Side-chain replacements in a nanobody against a YaeF/YiiX C92 family amidase

The target is a permuted papain-like amidase from Gammaproteobacteria, possibly one domain of the full enzyme: MNSLCRWALTALLCMGLAITAYEGRQPQALPTLPGQRLSPSSLAVGDWLFRLGTSTDSRIVEQVSGSRFSHVGMVVATTPTVLIVHATTDDDPAHPNQVLLTPLDEFLKPDMARHFAVARPTFLNPEQKERIAQYLKSTLGRTFVLEPRDKPHLYCTTLLAEAIATQLPSFAPRWTSLDVPVFRGDYLFPQAFADYPGLEWIYRQ

The starting design is a nanobody of 115 residues: QVQLVESGGGLVQAGGSLRLSCAASGFTVSSAFAAWYRQAPGKEREWVAAIHNRRDYIKYADSVKGRFTISRDNAKNTVYLQMNSLKPEDTAVYYCYVINRGDYWGQGTQVTVSA

The site on the target centres on the strand residues Leu83, Leu101 and Pro103 and the loop residues Pro80 and Thr81. Around them lie helices bearing Asp105, Glu106, Gln134 and Lys137, and loops bearing Asp92, His95 and Leu140. All structures and effects on binding here are a prediction model's estimates, and none is measured. Numbering runs sequentially along each chain, without an antibody scheme. Replaced residues are always the binder's, and the partners they touch are the target's. Each mutant is built on the working design, the best so far.

The first mutant combines Phe33→Tyr, His52→Tyr and Asn100→Lys. Phe33, in CDR1, lies against the target's Pro80, Leu83 and Leu101. His52, in CDR2, hydrogen-bonds to the Leu101 backbone and rests on Pro103, while Asn100, in CDR3, grazes Leu140. Set against the starting design, the mutant is far inferior in predicted binding, with no reliable placement on the target. A hydroxyl may suit the hydrophobic patch poorly, and tyrosine may be too long to keep the histidine's bond, but the effects cannot be separated.

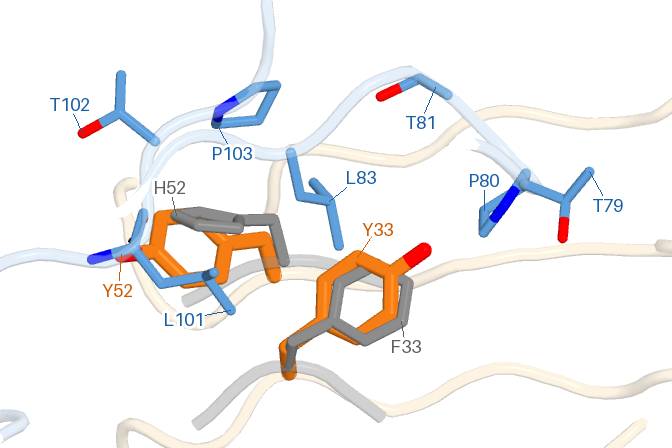
Phe33→Tyr and His52→Tyr near the target's Pro80, Leu83, Leu101 and Pro103, with old side chains gray, new ones orange and target residues blue. Throughout, dashed lines are the polar contacts of just the one model drawn; the text follows the consensus of the predictions, so the two can differ.

Next come Asn53→Leu, Tyr57→Gly and Tyr97→Val. In CDR2, Asn53 brushes Asp92 and His95, and Tyr57 lies across Thr81 and Pro103, hydrogen-bonding to the threonine. Tyr97, in CDR3, only just reaches Lys137. With these present, the binder's hold is expected to loosen greatly, and the model cannot settle on a complex. Glycine removes an entire contact-making ring, which is the likeliest cost.

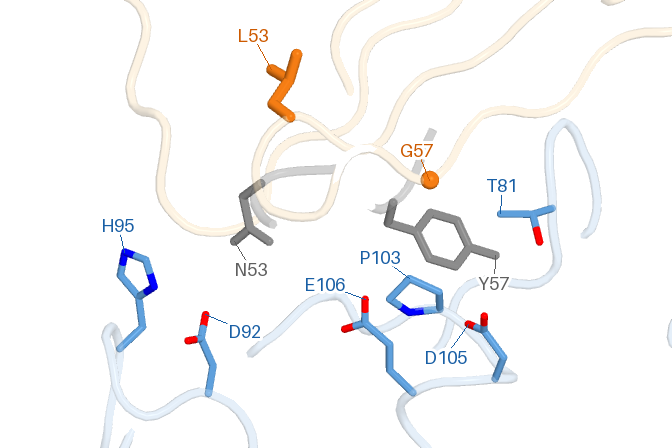
Tyr57→Gly and Asn53→Leu beside the target's Thr81, Pro103, Asp92 and His95.

Phe33→Met and Tyr97→Asp alter the ring on the Pro80, Leu83 and Leu101 patch and the one skirting Lys137. For this pair, computed binding is much lower, and no credible pose emerges. Methionine is hydrophobic but flexible and may fill the patch less firmly. Aspartate could in principle attract the lysine, but Tyr97 may matter more as support for CDR3.

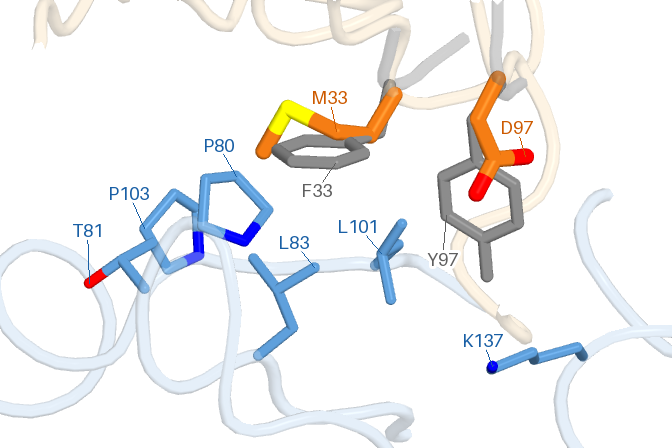
Phe33→Met and Tyr97→Asp with the target's Pro80, Leu83, Leu101 and Lys137.

Another mutant carries Ser31→Leu, Arg54→Asn and Gly102→Val. Ser31, in CDR1, is marginally in contact with His95. Arg54, in CDR2, bonds to the Asp91 backbone, leans on Asp92 and forms a salt bridge with Glu106, close to the like charge of Lys109. Gly102, in CDR3, shares a backbone hydrogen bond with Lys137. Once these are made, the modelled interaction is severely undermined and the docking becomes uncertain. Valine may restrict a backbone shape that glycine allows, though any of the three could be responsible.

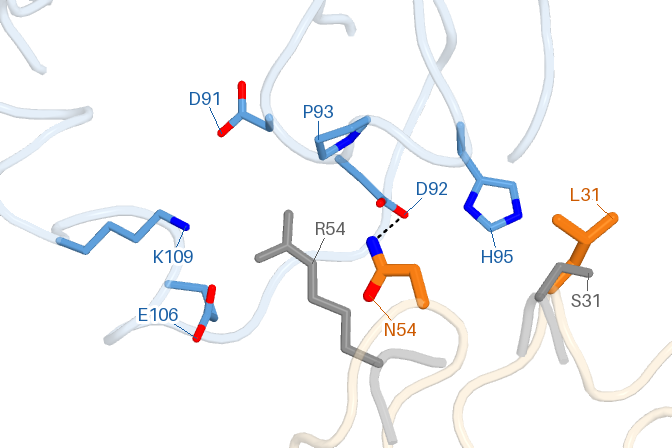
Arg54→Asn and Ser31→Leu near the target's Asp91, Asp92, His95, Glu106 and Lys109.

Tyr57→Ile, Lys59→Leu and Ile99→Lys change the ring over Thr81 and Pro103, a CDR2 lysine at the edge of Thr81, and a CDR3 side chain resting on Leu101 and Lys137. Compared with the starting design, predicted binding is far inferior, without a dependable pose. Lysine at 99 would bring charge to a leucine and like charge to Lys137, and isoleucine at 57 offers neither a flat face nor a hydrogen bond.

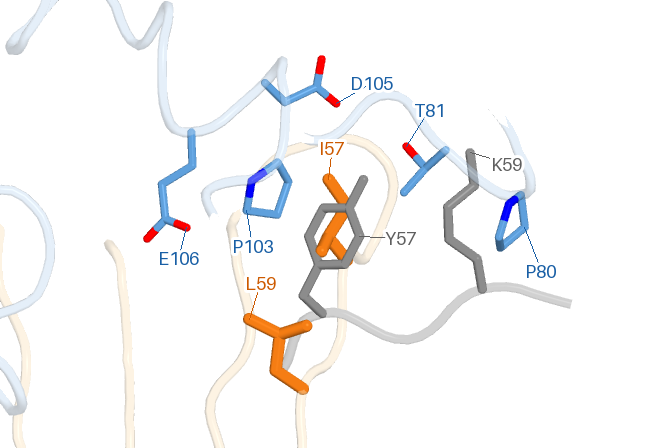
Tyr57→Ile and Lys59→Leu by the target's Thr81, Pro103 and Asp105.

Tyr57→Thr and Tyr97→Pro replace the tyrosine on Thr81 and Pro103 and the one near Lys137. Provided both are present, the hold should loosen sharply according to the model, which finds no convincing arrangement. Threonine keeps a hydroxyl but probably lacks the reach, and proline may distort the strand leading into CDR3.

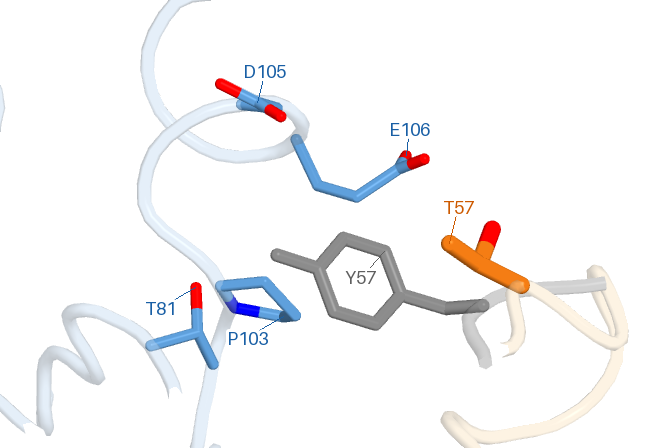
Tyr57→Thr, laid onto the earlier design's pose, with the target's Thr81, Pro103, Asp105 and Glu106.

The same two tyrosines, with the same contacts, are changed in Tyr57→Leu and Tyr97→Asp. Here computed binding is much lower, and the binder's position is unresolved. Hydrophobicity alone may not be enough at 57, although the aspartate, shared with an earlier poor mutant, could equally explain the result.

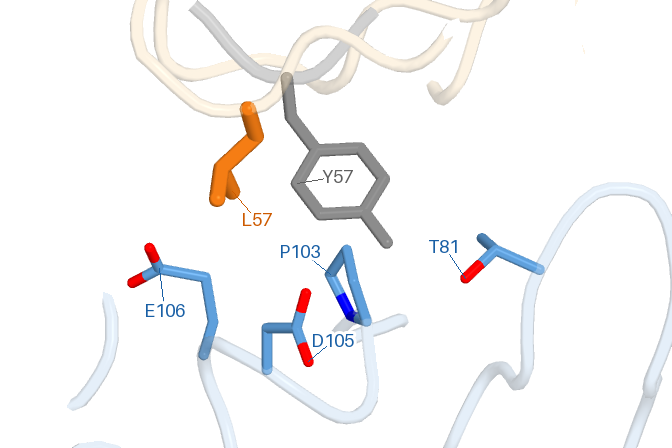
Tyr57→Leu near the target's Thr81, Pro103, Asp105 and Glu106.

Lys59→Asn comes with Asp103→Thr. Lys59 scarcely meets Thr81, whereas the binder's Asp103, in CDR3, hydrogen-bonds to Gln134 and lies against Lys137 in a salt bridge. Once the pair is introduced, the predicted interaction is greatly weakened and no pose can be trusted. Neutral threonine cannot form that salt bridge, which plausibly accounts for part of the loss.

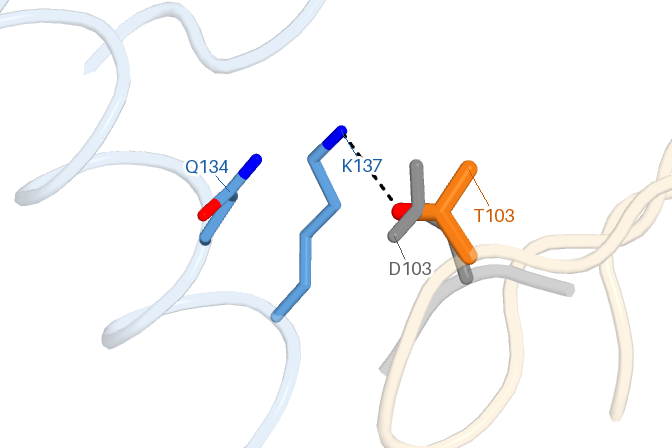
Asp103→Thr facing the target's Gln134 and Lys137.

Phe33→Tyr, His52→Phe and Asn53→Gln involve the hydrophobic patch, the bond to the Leu101 backbone and the light contact with Asp92 and His95, respectively. Against the starting design, modelled binding is inferior, and the complex is again ill defined. Phenylalanine has no side-chain group to make the histidine's hydrogen bond, and the hydroxyl at 33 is once more a suspect.

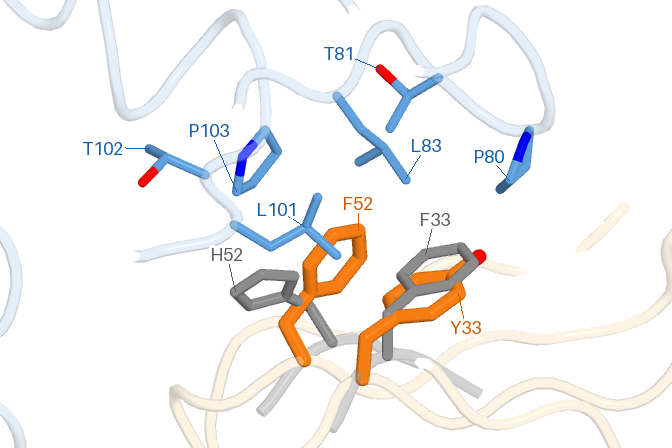
Phe33→Tyr and His52→Phe against the target's Pro80, Leu83, Leu101 and Pro103.

Phe33→Asp stands alone, replacing the ring that covers Pro80, Leu83 and Leu101. With it, the binder's hold is predicted to loosen drastically, leaving no believable pose. This loss belongs to one position, and the likely reason is that a carboxylate gives up its water without finding a partner among proline and leucine side chains.

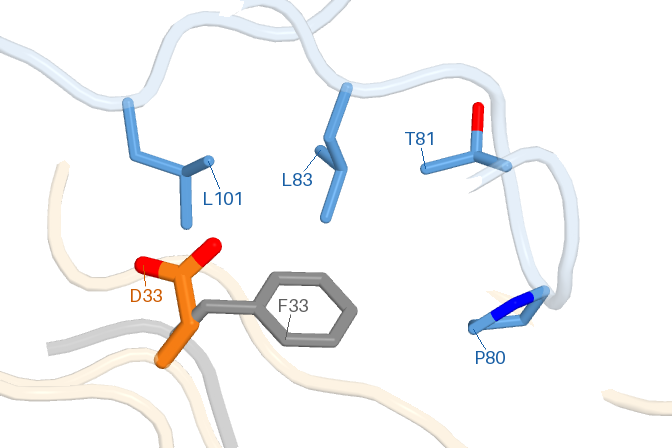
Phe33→Asp beside the target's Pro80, Leu83 and Leu101.

Ser31→Ile and Asp103→Asn change the serine near His95 and the aspartate paired with Gln134 and Lys137. For this mutant, expected binding is lower, and its placement is doubtful. Asparagine keeps the shape of aspartate without the charge, so the result fits a need for the salt bridge, though the isoleucine may contribute. The starting design is still the working design.

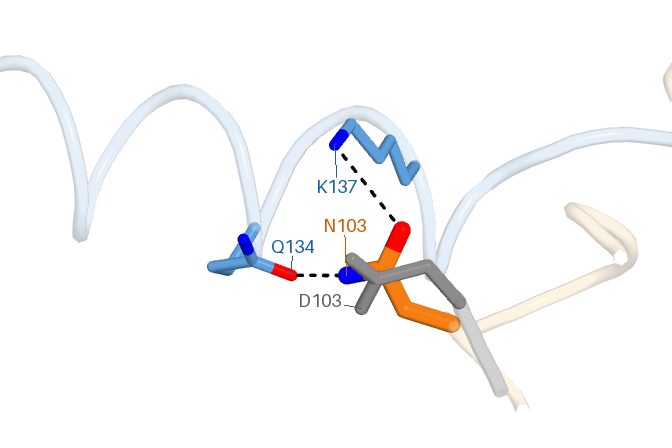
Asp103→Asn next to the target's Gln134 and Lys137.

Tyr57→Trp and Asn100→Asp replace the ring bonded to Thr81 and lying on Pro103, and the residue grazing Leu140. Once they are made, the computed interaction is strengthened, and this mutant becomes the working design. Trp57 still covers Thr81 and Pro103, extends to Glu106, and trades the hydrogen bond to Thr81 for one to Asp105. Asp100 remains peripheral. The broad indole and its NH donor probably suit this acid-bordered surface, consistent with the poor showing of smaller residues, but the tryptophan is not tested alone.

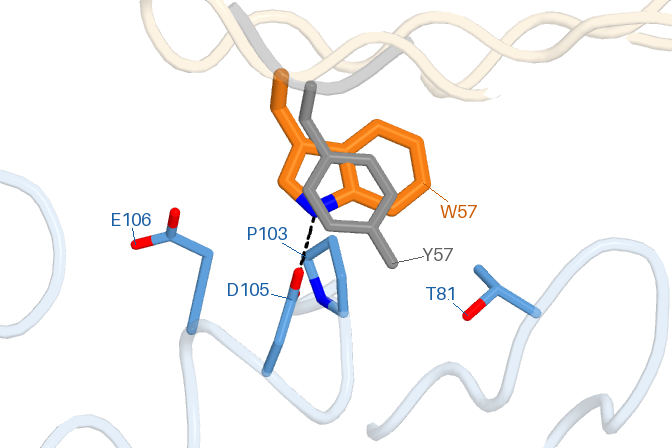
Tyr57→Trp with the target's Thr81, Pro103, Asp105 and Glu106.

On that background come Phe33→Leu, Asn53→Gln and Arg101→Gly. Phe33 covers its usual patch, Asn53 brushes Asp92 and His95, and the binder's Arg101, in CDR3, rests on Leu140. Set against the working design, predicted binding is superior, and all three are carried forward. Leu33 keeps Pro80 and Leu83 but not Leu101, Gln53 settles against His95, and Gly101 lightly touches Lys137, Ser138 and Leu140. The binder's framework Tyr37 gains a hydrogen bond to Thr79, while Arg54 and Gly102 lose their bonds to the target's backbone. Smaller side chains may let the binder reseat, with leucine supplying a compact nonpolar shape that tyrosine, methionine and aspartate do not. Gln53 also appears in an earlier weaker mutant, and no single replacement can take the credit.

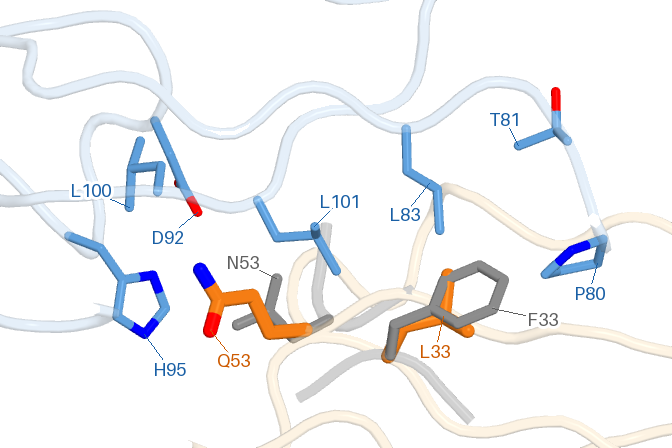
Phe33→Leu and Asn53→Gln near the target's Pro80, Leu83, Asp92 and His95.

Arg54→Leu replaces an arginine that now leans on Asp92 and pairs with Glu106, near Lys109. With leucine present, the modelled hold stays about the same, and the working design keeps its arginine. Leu54 lies against Asp92 and Glu106. Losing the salt bridge may be offset by relief from the repulsion with Lys109. The earlier loss involving Asn54 may therefore owe more to its companion replacements than to the missing charge.

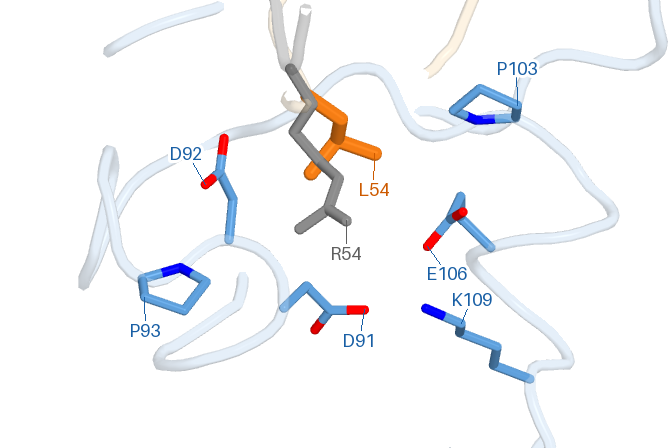
Arg54→Leu among the target's Asp92, Glu106 and Lys109.

Tyr97→Val, Ile99→Met and Asp103→Tyr all fall in CDR3. Tyr97 skirts Lys137, Ile99 contacts both it and Leu101, and Asp103 forms the salt bridge to that lysine. For this trio, predicted binding is far lower, with no secure pose, and the working design stands. Removing the charge at 103 again accompanies a loss, as does replacing Tyr97 or Ile99, so the blame cannot be assigned.

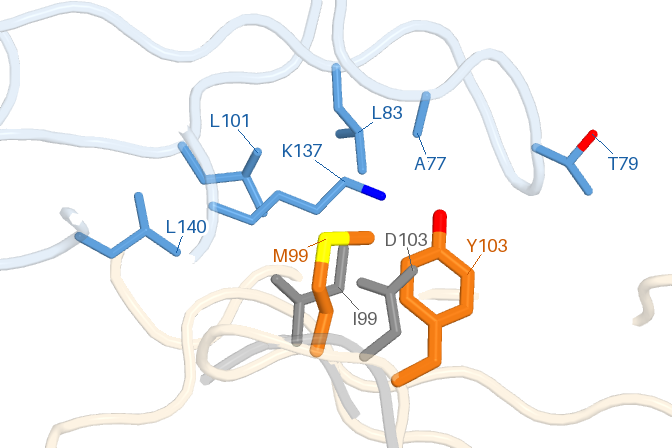
Ile99→Met and Asp103→Tyr near the target's Leu101, Lys137 and Leu140.

Ala50→Val changes a small CDR2 residue that sits against Pro80. Once it is made, the interaction is predicted to strengthen, and the mutant becomes the working design. Val50 stays on Pro80, and the binder's Leu33 now reaches Leu101 as well. The two added methyl groups probably fill space around the proline and firm up the neighbouring hydrophobic contacts.

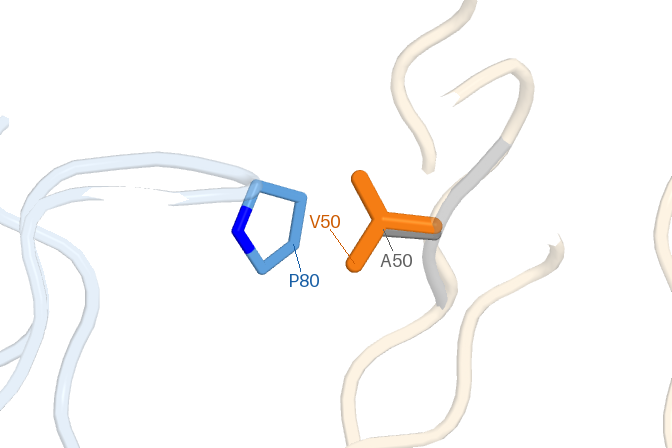
Ala50→Val against the target's Pro80.

The best design overall carries Phe33→Leu, Ala50→Val, Asn53→Gln, Tyr57→Trp, Asn100→Asp and Arg101→Gly. Its interface is confidently modelled, and its predicted binding is far better than that of the starting design. Its sequence is: QVQLVESGGGLVQAGGSLRLSCAASGFTVSSALAAWYRQAPGKEREWVAVIHQRRDWIKYADSVKGRFTISRDNAKNTVYLQMNSLKPEDTAVYYCYVIDGGDYWGQGTQVTVSA

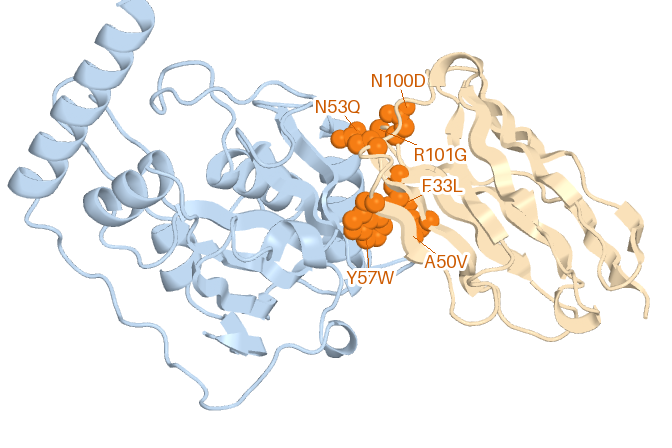
The whole final complex, with the target pale blue, the binder pale orange and the side chains that differ from the start as orange spheres.

The predictions favor a close nonpolar fit over the target's Pro80, Leu83 and Leu101, supplied by the binder's Leu33, Val50 and Ile99. Framework residues Tyr37 and Trp47 help enclose Pro80 and hydrogen-bond to Thr79 and the Pro80 backbone, respectively. Around this core, the model prefers histidine at 52 to bond with the Leu101 backbone, and a large aromatic donor at 57 to cover Thr81 and Pro103 and reach Asp105. Complementary charges sit at the rim, where the binder's Lys59 pairs with Asp105 and its Asp103 with Lys137. Position 54 accepts either arginine or leucine.

The clearest thing to avoid is an acidic side chain at 33. Tyrosine or methionine there, bulkier rings at 52, small or aliphatic residues at 57, a neutral residue at 103, and replacements of Tyr97 or Ile99 also go with weaker predicted binding, though each is seen only alongside other changes.